A surface that mixes oily and charged side chains poses a double problem: a binder must shield the oily ones from water without burying a charge that has no partner. Here that surface belongs to a STAS domain-containing protein from a Myxococcales bacterium, and the binder is a 63-residue, three-helix miniprotein. All structures and binding effects come from computer models, with no experimental test.

Target sequence: MAGQVEIEARAYGPDSTPEEIAAIRSRLNLVDGKVLLWREMPVMSAFTVDLCFDKADELCRIHGCRVMIVDASTGTKPDAAGRRRIFERVSQLGGRLVHVALVIDANPLVRAAARFVQAGLPIGLSIHNTLEAAMEEVHRVDRG

Starting binder: DEFFEEILERMRKSAKRFKENPDDKEALEAFEADLEELRKRTPELSDDEFYALIDFIYDIIFD

Each variant edits the incumbent, the best binder so far, and is compared with it. Edits made together share one outcome, so explanations are inferences.

What does E32Q/Y51N/Y58Q/F62L do? Binder E32 grazes target A112 and R115, while on helix 3, Y51 meets target R84, F87 and E88, Y58 meets P78 and R83, and F62 covers T76 through P78. The variant is expected to be a much weaker binder, and it cannot be placed reliably on the target. Removing three aromatic rings probably sacrifices too much contact surface.

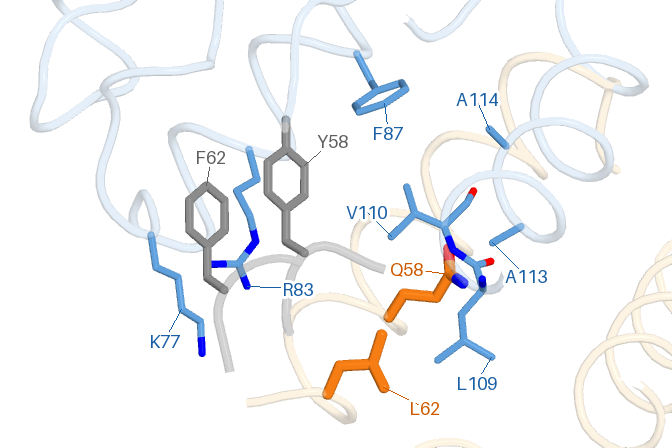
F62L and Y58Q are overlaid on the incumbent's pose near target K77, R83 and F87, with old side chains gray, new ones orange and target residues blue. These views use one predicted model apiece and draw its polar contacts as dashes; some don't hold up in repeat predictions, and the text doesn't count them.

How does L38H/I60V fare, given that L38 touches target F116 and I60 touches target L109? It ranks lower. H38 still meets F116, but V60 has no steady partner. A polar histidine may suit the phenyl ring less well than leucine does.

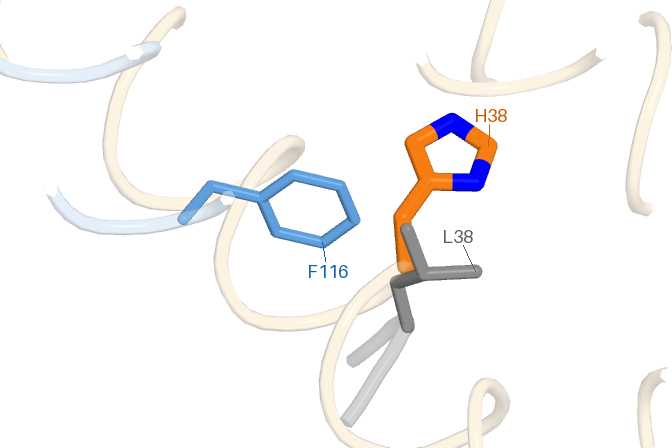
L38H is shown beside target F116.

What follows from F18L/K19E/F31W/I61P? Binder F18 lies against target P108 and L109, K19 brushes L109, F31 meets L109 and A112, and I61 meets I104 and V110. The set is predicted to be strongly deleterious, with no dependable binding geometry. Proline lacks the backbone NH that a helix needs, making I61P a plausible contributor.

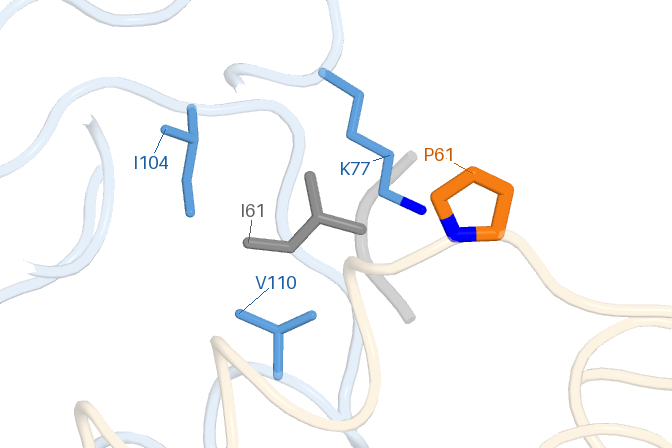
I61P is overlaid on the incumbent's pose near target K77, I104 and V110.

And F18I/L28T/E32K/F62M? Binder F18 and L28 both touch target P108, E32 lies at the rim by R115, and F62 covers the T76–P78 loop. This variant ranks far lower, and its placement is uncertain. It may suffer from losing hydrophobic cover at two separate sites while putting a lysine near an arginine.

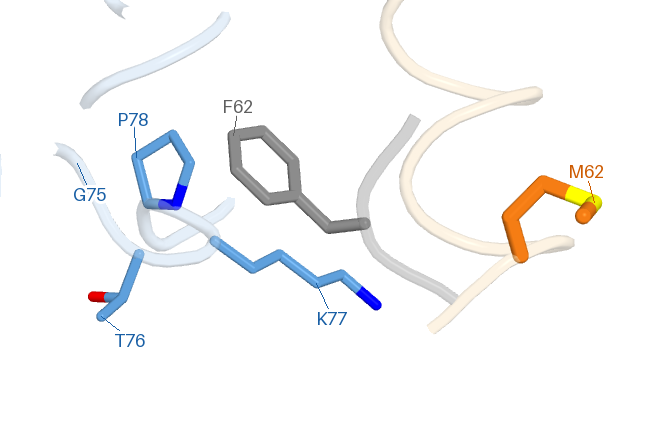
F62M is overlaid on the incumbent's pose against target G75 through P78.

Consider T42I/L53V: what happens when T42, which has no steady contact, changes along with L53, which touches target F116? The pair is predicted to boost binding and is carried forward. I42 reaches target F116 and A119, V53 keeps its contact, and binder F50 and I54 also meet F116. The exposed ring is probably better enclosed.

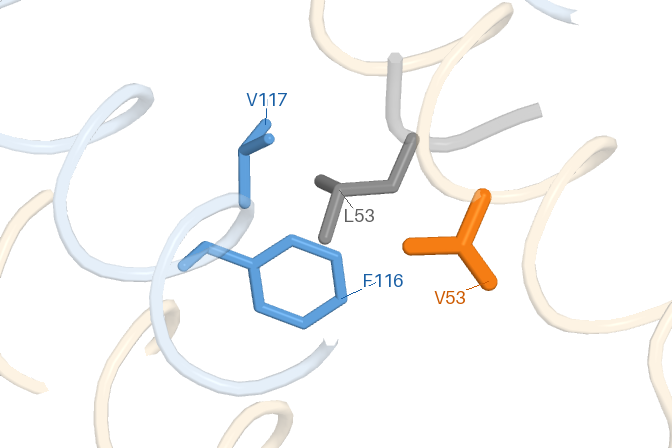
L53V is shown with target F116 and V117.

What about K19H/D55P/I61E? In the incumbent, K19 touches target L109, D55 forms a salt bridge with R83, and I61 sits against L109 and V110. The edits are computed to be highly unfavorable, leaving no trustworthy complex. Proline removes the bridging charge and may kink helix 3, while glutamate brings a charge to an oily patch.

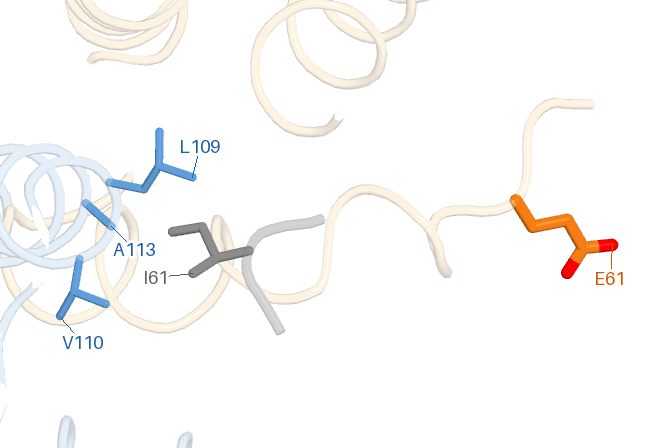
I61E is overlaid on the incumbent's pose near target L109, V110 and A113.

How does R39W/Y51I/I57F compare? Binder R39 touches target A119, Y51 touches R84 and F87, and I57 touches F116. Predicted binding diminishes sharply. Yet W39 adds target R115 and F116, F57 adds A113, and I51 keeps the old partners. Binder I54, I61 and F62 lose contacts, so the added bulk may prop helix 3 away from the target.

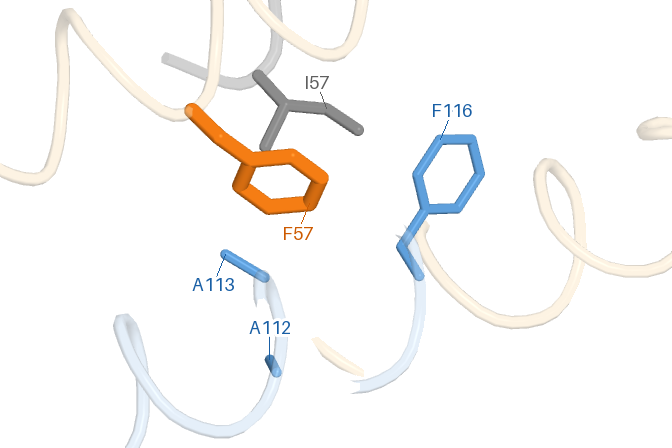
I57F is shown with target A112, A113 and F116.

Where does L35Y/D55N/F62P land? Binder L35 rests on target A112 and F116, D55 pairs with R83, and F62 now touches V110. It ranks far below the incumbent, with no reliable pose. Tyrosine may crowd the target helix, asparagine cannot form the salt bridge, and proline may disturb the end of helix 3.

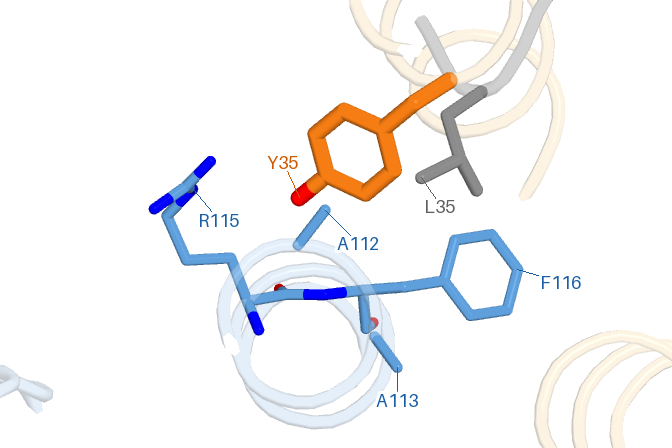
L35Y is shown near target A112, A113, R115 and F116.

What is the effect of I57V/I61F/F62Y, where I57 touches target F116, I61 touches L109 and V110, and F62 touches V110? The variant is expected to be a much stronger binder and becomes the incumbent. F61 fills a pocket lined by target L102, I104, V110, A113, A114 and V117. Y62 lies along A72 and G75 through P78 and hydrogen-bonds to target E40, which phenylalanine's side chain cannot do. V57 settles on A113 and V117, perhaps leaving room for the ring at 61 to sit deeply.

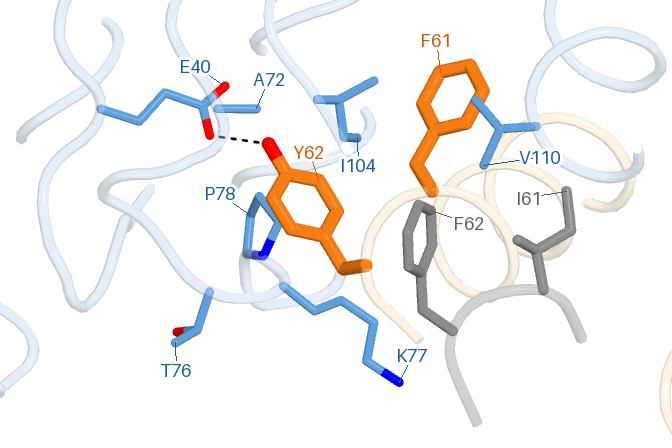
I61F and F62Y are shown near target E40, P78, I104 and V110, with the old binder overlaid on the new pose.

What comes of M11A/F18Y/F31Y/Y51W? Binder M11 has no steady target contact, F18 meets target P108 and L109, F31 meets L109 and A112, and Y51 meets R84 and F87. The combination is predicted to be beneficial and is retained. Y31 keeps its packing and gains a hydrogen bond to the L109 backbone, W51 keeps the old partners, and Y18 and binder A15 touch L109. A11 makes no steady contact. The new bond and the broader tryptophan ring may both help.

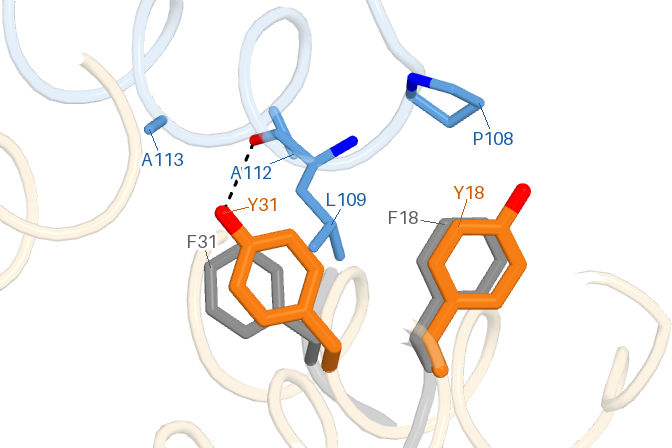
F31Y and F18Y are shown with target P108, L109, A112 and A113.

Now take I42A/D55L: what if I42, on target F116 and A119, and D55, paired with target R83, are both replaced? The pair is computed to be unfavorable. A42 only skims F116, and L55 contacts target A80 and R83 without a charge. New salt bridges from binder D59 and D63 apparently cannot offset the lost packing and original ion pair.

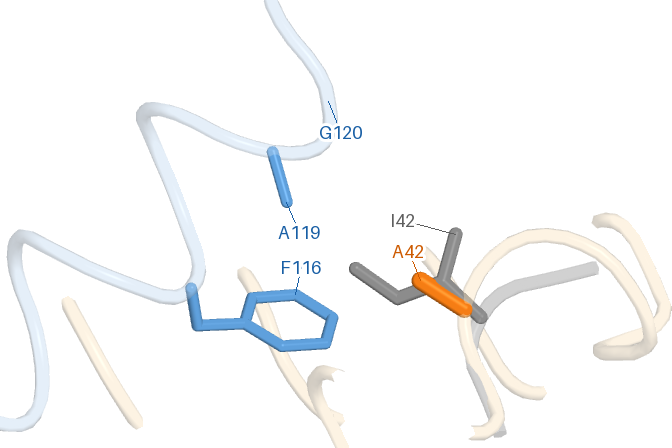
I42A is shown with target F116, A119 and G120.

Does F50Y/W51F matter? Binder F50 touches target F87, F116 and G120, and W51 touches R84 and F87. The change is predicted to be about neutral, and the incumbent stays. Both new rings keep the same partners, suggesting some freedom in the choice of aromatic here.

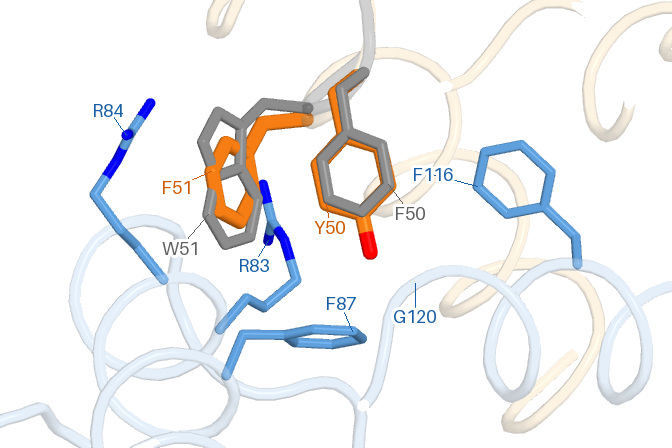
F50Y and W51F are shown with target R83, R84, F87, F116 and G120.

What of K13V/A33S, at two binder positions without steady target contacts? It ranks about level and is not adopted. Neither new side chain engages the target, which fits the lack of change.

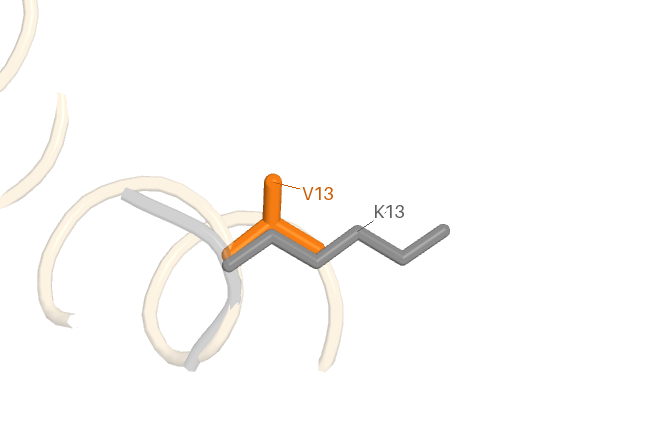
K13V is shown with no target residue close enough to draw.

How does Y31F/L45F/I54P perform? Binder Y31 bonds to the target L109 backbone, loop residue L45 touches F116, and I54 touches F87 and F116. The variant is predicted to be severely deleterious. F31 keeps its packing but loses the bond, F45 has no steady partner, and P54 only grazes target R83. Since earlier incumbents tolerate F31, a proline in the middle of helix 3 is the stronger suspect.

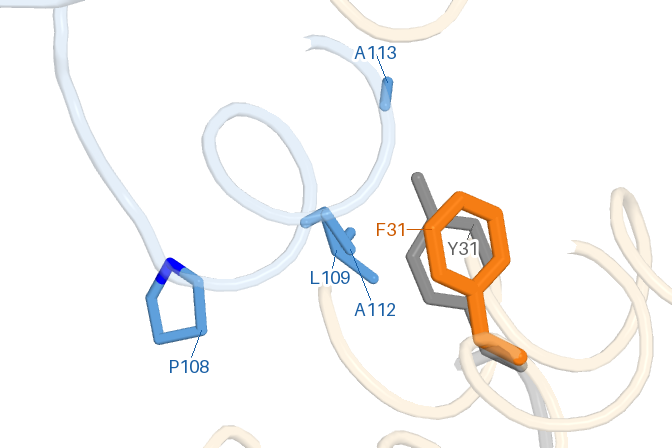
Y31F is shown with target P108, L109, A112 and A113.

What results from E32L/I54M/I60V? Binder E32 brushes target A112, I54 meets F87 and F116, and I60 meets L109, V110 and A113. The variant ranks higher and takes over as incumbent. M54 lies on F116 and V117, V60 keeps its partners, and L32 remains peripheral. Salt bridges form from binder D47 to target R84 and from D55 to K77, so flexible methionine may let helix 3 settle better. I60V also appears in the lower-ranked L38H/I60V, so it is neither a sure gain nor a sure loss.

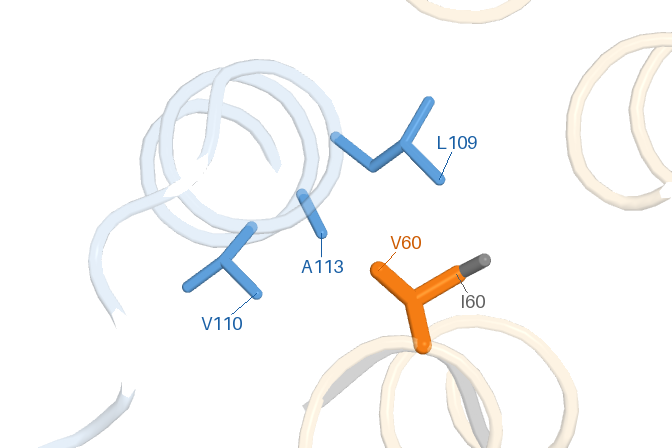
I60V is shown with target L109, V110 and A113.

And Y18F/L38F/L45S, where Y18 touches target L109 and both leucines touch target F116? These edits are predicted to diminish binding. F18 adds P108 and F38 stays on F116, but S45 has no steady contact, and binder A15, R39 and I42 each lose one. The hydrophobic collar around F116 probably loosens.

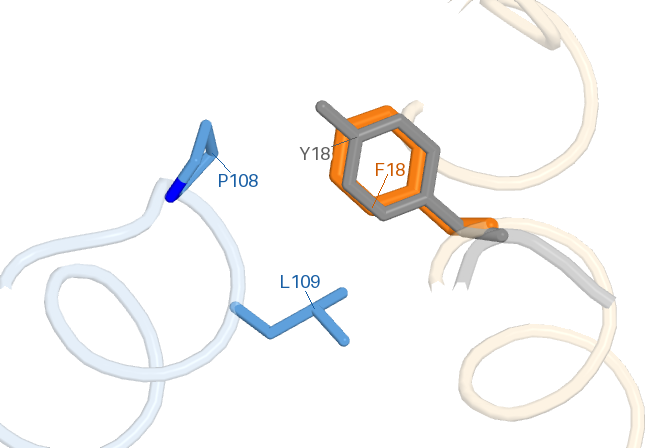
Y18F is shown with target P108 and L109.

What does L28F/L32I/R39N bring? On helix 2, L28 touches target P108, L32 skims P108, A112 and R115, and R39 lies along R115, F116 and A119. A weaker binder is expected. F28 adds L109, but I32 only brushes A112 and N39 retains just F116. Asparagine likely lacks arginine's reach, although the loss with R39W in an earlier variant shows that more contacts here guarantee nothing.

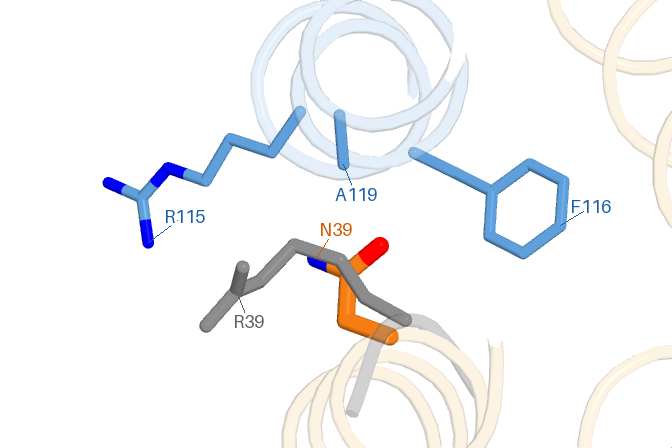
R39N is shown with target R115, F116 and A119.

How does A15I/Y31L/F50M/W51Q turn out? Binder A15 touches target L109, Y31 packs and hydrogen-bonds there, F50 meets F87 and F116, and W51 meets R83, R84 and F87. The set is computed to be very unfavorable. I15 still touches L109, but L31 loses the bond and most of its packing, M50 keeps only F87, and Q51 only R84. Three flat rings probably provide cover that these replacements cannot.

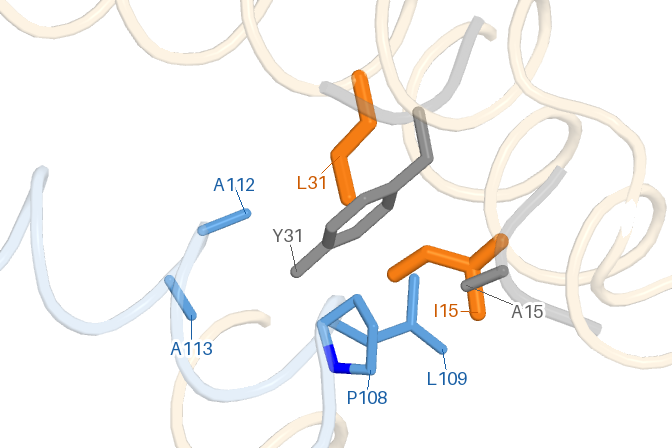
Y31L and A15I are shown with target P108, L109, A112 and A113.

The best design overall is the incumbent that emerges from E32L/I54M/I60V, also carrying T42I/L53V, I57V/I61F/F62Y and M11A/F18Y/F31Y/Y51W. It ranks far above the start, and its interface is modeled with confidence.

Final binder: DEFFEEILERARKSAKRYKENPDDKEALEAYLADLEELRKRIPELSDDEFWAVMDFVYDVFYD

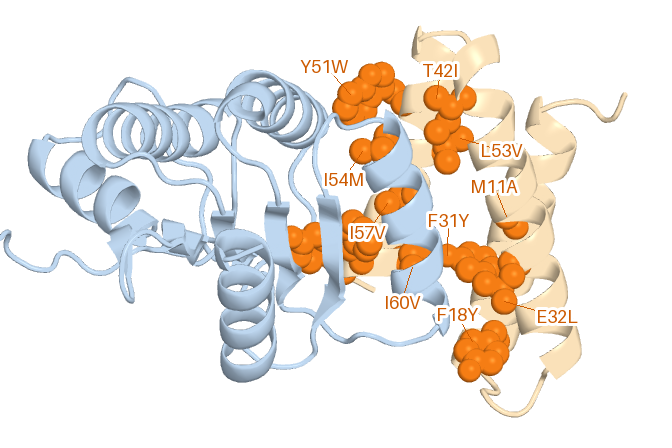
The final complex shows the target in pale blue and the binder in pale orange, with side chains that differ from the start as orange spheres.

The predictions favor a binder that wraps the target helix from P108 to G120 in hydrophobic side chains. The largest gain combines phenylalanine at binder position 61 in the pocket by target L102 and I104, tyrosine at 62 bonding to target E40, and compact valine at 57. Target F116 is best surrounded by nonpolar residues at binder positions 38, 42, 45, 53 and 54, with a long arginine at 39 alongside. Aromatics are favored at 50 and 51 over target F87, and tyrosine at 31 against the L109 backbone. At the rim, binder aspartates 47, 55 and 59 complement target R84, R83 and K77.

The models argue against prolines in helix 3, a charge at 61, small or polar residues around target F116, and the wholesale removal of interface rings. Extra bulk appears useful only where the target has room for it. Because the edits come in groups, these preferences are better supported as combinations than as rules for single positions.